Biochemist: The target is the N-terminal domain of orange carotenoid-binding protein (OCP) from Synechocystis sp.

Target: ADVVPATIARFSQLNAEDQLALIWFAYLEMGKTLTIAAPGAASMQLAENALKEIQAMGPLQQTQAMCDLANRADTPLCRTYASWSPNIKLGFWYRLGELMEQGFVAPIPAGYQLSANANAVLATIQGLESGQQITVLRNAVVDMGFTAGKDG

Starting minibinder: SEEAERIYRRIREEVLEIFRRHGSVAAGFQLLMVLEFLADEASVEVVEEIGPELIELLREVGLDNPDFRNDFIETLREIIRRKRRQ

In silico complex, binder last:
């Protein structure tokens, strides 16, 4: 089977906490220090309100909001997220990673232990070509959030 | 056109700087944001003129893998189609 779809399927089988930790660890290895100075597209501005709302929450609420996205919970944030293009969804998580690094959003707890399955997925992603890594990460986050009338 | 050349020059400079400092994945994330910018703010003529240059830029930053490259090309084509119908 094609490695990219297989990796996405394995990612989708992980619980929310492992998914979030995996995205964070991938961010740390692949782009955590990037600062985007140029103004975003108008579509990226759609995500800015959600980012500001998350920053205004306390740390536990920030973590819960991210878990809600991964769990596809029916919340206003998850419905808003589902309305974005796949690229904006990926950009949203990239921006969250930057905010975690800067201390404005709660990071994954130090010492968090990925499950064996999550470690295997992460190792697979680490071995892919750069374009495949981006493709896996983008598709891993595209199905997060809540779309009304969808099987989840 | 002069507008397309200015837009591409700015995009290229930013993407190559990101690539040099942070590698292919970071450059890829920026290129995906460039697609959103083009969809929202650029005329169809600008997108058509700089599209081939952007596709060539993928090779320069190590993103010519078919999974990423084909999706990038398809996204550019969809942007153009949508703008022509408006």

Structural biologist: All structures and effects on binding here are computed estimates, with no experiment behind them.

Biochemist: How does the candidate with E36→I, E41→V and F68→Y fare?

Structural biologist: It ranks far worse than the start. Binder E36 originally hydrogen-bonds to target S85 and N87, which isoleucine cannot do. Binder F68 rests against target G131 and I134, while E41 only grazes the target. The candidate cannot be placed reliably, and no single replacement can be blamed.

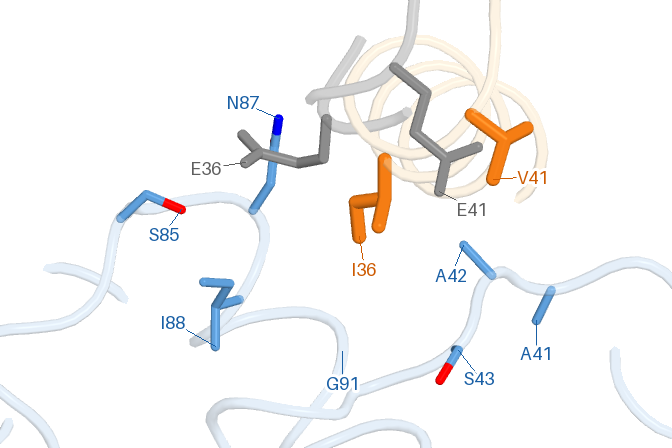
Binder E36→I and E41→V near target A42, S85 and N87, with old side chains gray, new ones orange and target residues blue. These views use one predicted model apiece and draw its polar contacts as dashes; the text follows the consensus of the predictions, so the two can differ.

Biochemist: What about E14→G, S24→D and D67→S?

Structural biologist: That ranks worse, and its placement is uncertain. Serine removes the binder's negative charge near target D2, but any benefit is hidden. The other two positions have little target contact to lose; glycine may instead loosen the binder's first helix.

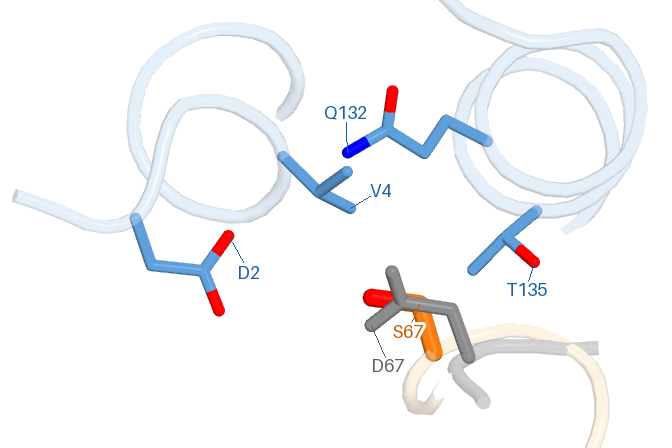
Binder D67→S beside target D2, V4, Q132 and T135.

Biochemist: And A26→P, N65→D and D71→E?

Structural biologist: It ranks about the same, so the start remains the working design. Binder position 65 trades a hydrogen bond to target E129 for one to the backbone of target G131, and now puts a like charge near E129. Binder E71 keeps the salt bridge to target R138, and position 26 stays peripheral. Gains and losses may cancel.

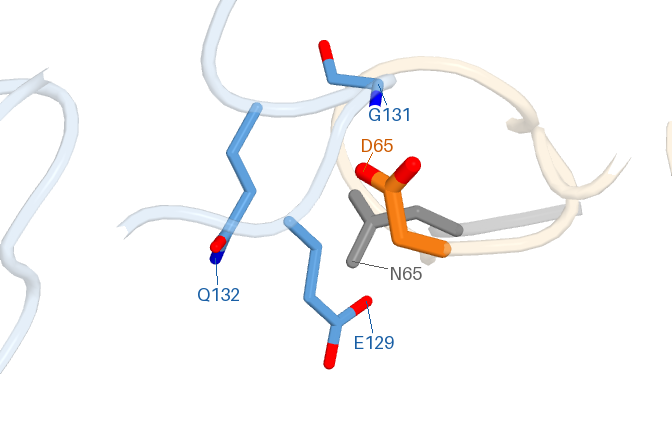
Binder N65→D with target E129, G131 and Q132.

Biochemist: What happens with V25→F, E36→D and D71→E?

Structural biologist: This candidate ranks far better and becomes the working design. On the binder's second helix, V25 touches target M30, S130 and I134. Phenylalanine gives up S130 but adds target L34, Q133 and L137, plausibly filling this largely nonpolar patch more fully. Binder D36 keeps the hydrogen bonds to target S85 and N87, while binder E71 holds target R138 and adds a hydrogen bond to N139. The replacements arrive together, so none gets sole credit.

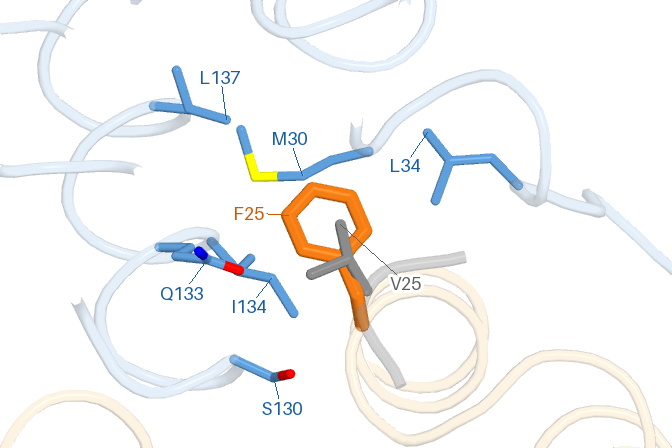
Binder V25→F among target M30, L34, Q133, I134 and L137.

Biochemist: How about A26→L, D36→R and F37→T?

Structural biologist: It ranks far worse, with no dependable model of the complex. Arginine reverses the charge facing target S85 and N87, and threonine removes the ring lying against target P39. Either could hurt, as could extra bulk at binder position 26.

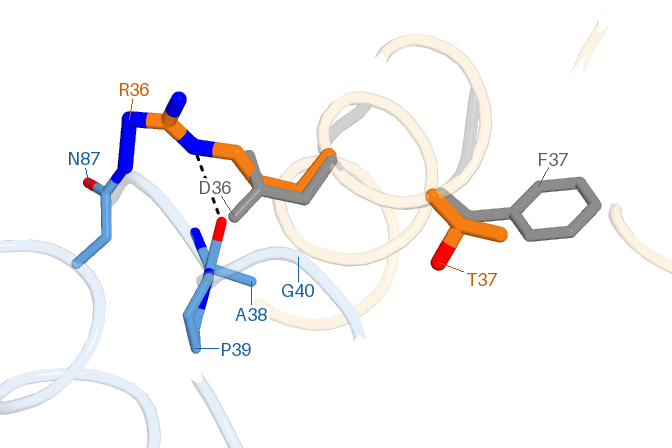
Binder D36→R and F37→T with target P39 and N87, the old binder overlaid on the new pose.

Biochemist: What do F19→H and S43→T do?

Structural biologist: The pair ranks better, and both are carried forward. Binder position 19 is in the first helix and 43 is in a loop. Neither steadily touches the target before or after, so the contacts don't explain the gain.

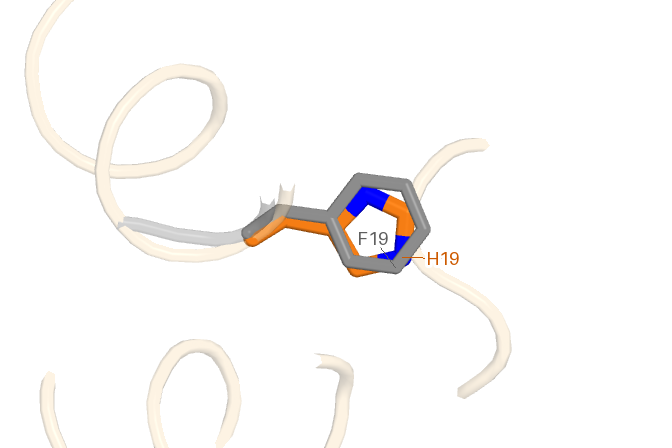
Binder F19→H, with no target residue near enough to draw.

Biochemist: And E14→I alone?

Structural biologist: It ranks worse. Both side chains merely brush the target loop around A37 and A38, and binder Q30 gains a hydrogen bond to the backbone of target P39. The contacts offer no clear cause.

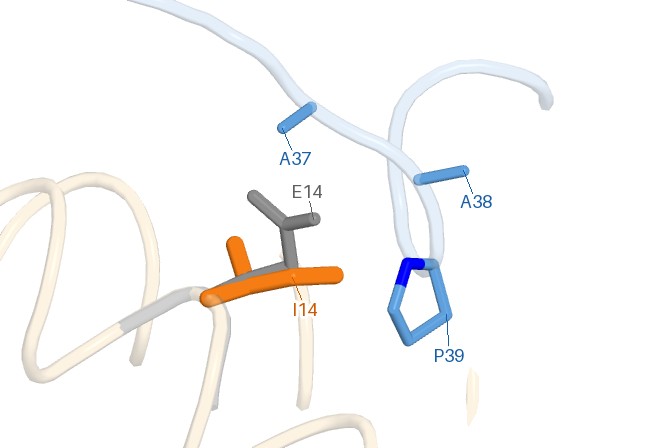
Binder E14→I beside target A37, A38 and P39.

Biochemist: What about D67→Q?

Structural biologist: That replacement ranks far worse. Binder D67, in the fourth helix, touches target V4 and hydrogen-bonds to target Q132. Glutamine keeps the V4 contact but bonds to target D2 instead, and binder D36 loses its hold on target N87. Those losses may outweigh the new bond.

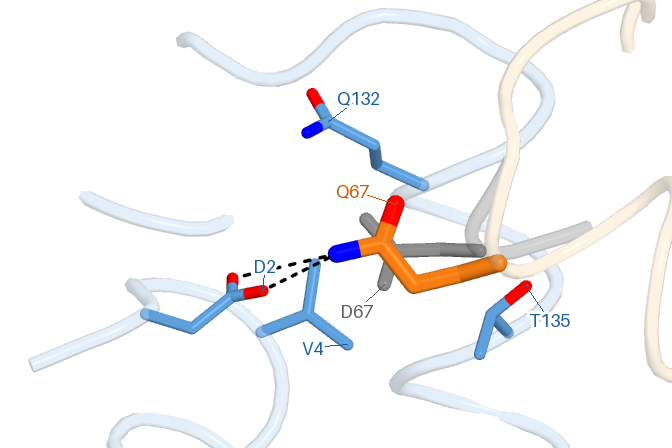
Binder D67→Q with target D2, V4 and Q132.

Biochemist: How do V34→R and D67→H compare?

Structural biologist: They rank far worse than the working design. Arginine reaches target A38 and P39, while histidine bonds to target D2 and leaves Q132. Binder Q30 also loses its bond to the backbone of target A37. The parallel with glutamine suggests that aspartate suits position 67, though arginine may share the blame.

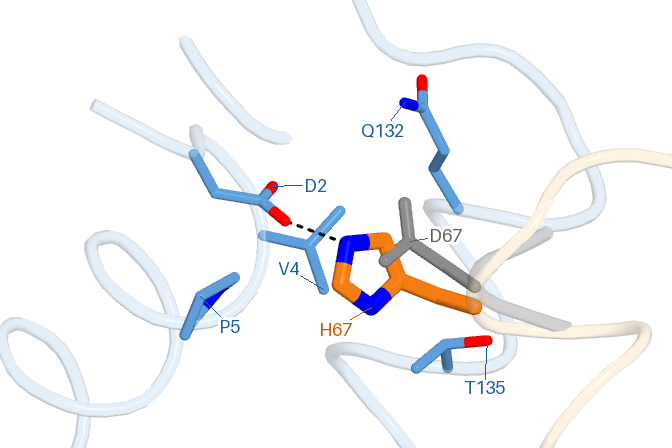
Binder D67→H among target D2, V4, P5, Q132 and T135.

Biochemist: What comes of G28→V, N65→H and F68→Y?

Structural biologist: The candidate ranks far worse, and its position on the target is unreliable. Binder G28 and F68 both lie by target I134 in the working design, so added bulk and a hydroxyl might crowd that spot. Histidine may also fail to reproduce binder N65's hydrogen bond to target E129.

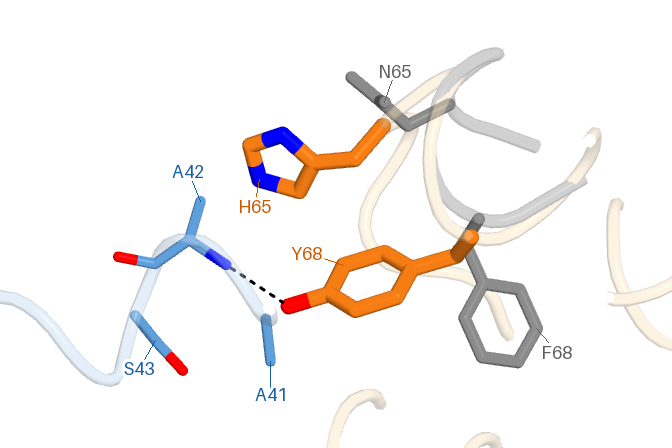
Binder F68→Y and N65→H with target A41, A42 and S43, the old binder overlaid on the new pose.

Biochemist: And F25→G, Q30→F and N65→D?

Structural biologist: Together they rank far worse. Glycine surrenders nearly all the ring's packing on the target's nonpolar patch. Binder F30 touches target A38, but its side chain cannot replace glutamine's bond to the A37 backbone. Binder D65 faces target E129 with a like charge instead of a hydrogen bond. Each could contribute.

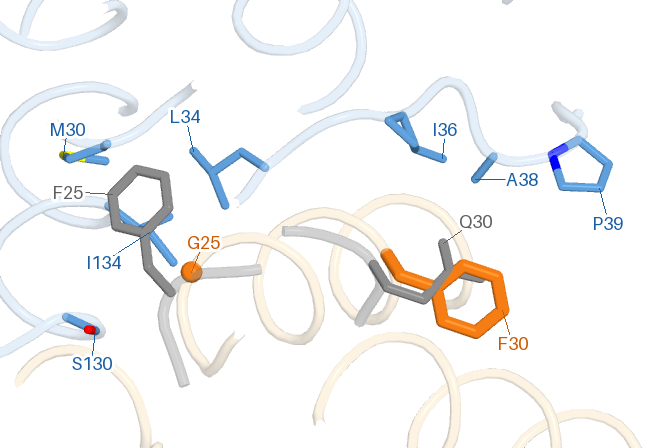
Binder F25→G and Q30→F with target M30, L34, A38 and I134.

Biochemist: What about H22→Y with Q30→F?

Structural biologist: This also ranks far worse. Tyrosine meets target T33 as histidine does, while phenylalanine leans on target P39 and forfeits the bond to A37. Both F30 candidates lose that bond, hinting that this target loop favors a polar partner, but neither isolates the replacement.

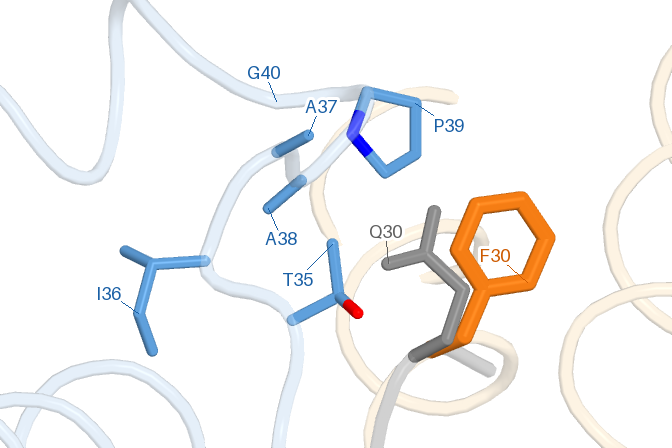
Binder Q30→F beside target A37, A38 and P39.

Biochemist: How do L32→G, L35→D and D36→M fare?

Structural biologist: They rank far worse, with no trustworthy docked arrangement. All three binder positions adjoin target N87 in the working design. Methionine lacks aspartate's hydrogen-bonding oxygens, and exchanging the leucines for glycine and a charge may destabilize the second helix.

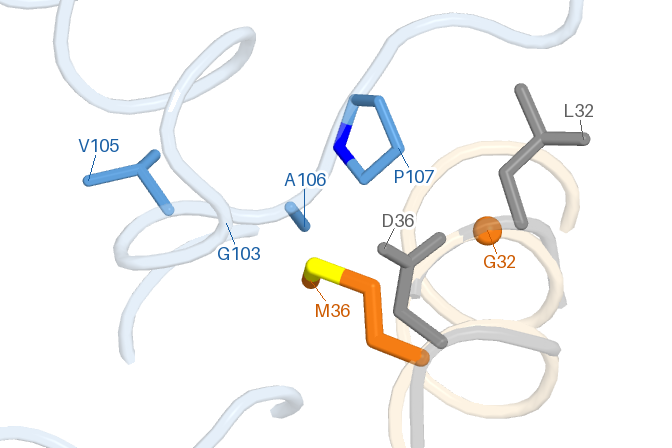
Binder D36→M and L32→G with target G103, V105, A106 and P107, the old binder overlaid on the new pose.

Biochemist: And D36→E?

Structural biologist: It ranks better and is kept. Glutamate preserves the hydrogen bonds to target S85 and N87 and the contact with I88, and its extra methylene apparently lets it reach target S43. Binder D40 gains a hydrogen bond to that serine too. This restores the starting residue, suggesting that the earlier large gain comes despite E36→D.

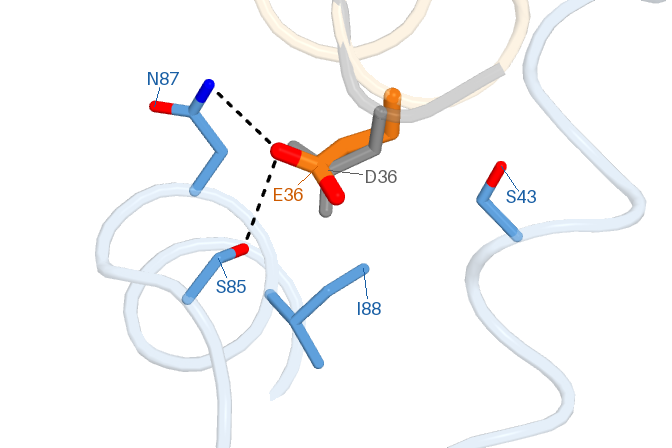
Binder D36→E with target S43, S85, N87 and I88.

Biochemist: Which design is best overall?

Structural biologist: That one, carrying F19→H, V25→F, S43→T and D71→E. It ranks far better than the start, and its interface is predicted with confidence.

Final design: SEEAERIYRRIREEVLEIHRRHGSFAAGFQLLMVLEFLADEATVEVVEEIGPELIELLREVGLDNPDFRNEFIETLREIIRRKRRQ

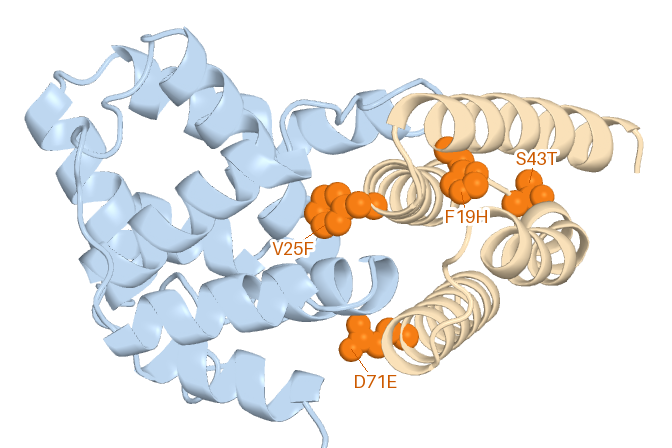
The final complex, with the target pale blue, the binder pale orange and side chains differing from the start as orange spheres.

Biochemist: What does this target want from a binder?

Structural biologist: The predictions favor large nonpolar side chains along the binder's second helix: F25 against target M30, L34, I134 and L137, F29 against target L90 and Y94, M33 against target I36 and M44, and F37 against target P39. Binder F68 adds packing on target I134.

Around these, they favor polar partners on the binder: glutamate over aspartate at 36 for target S85 and N87, Q30 for the target's A37 backbone, N65 for target E129, D67 for target Q132, and an acid at 71 for target R138. They disfavor glutamine at 67, even though it removes a like charge, and isoleucine at 14. Combined replacements also argue, less directly, against glycine at 25, phenylalanine at 30, tyrosine at 68 and losing the acid at 36.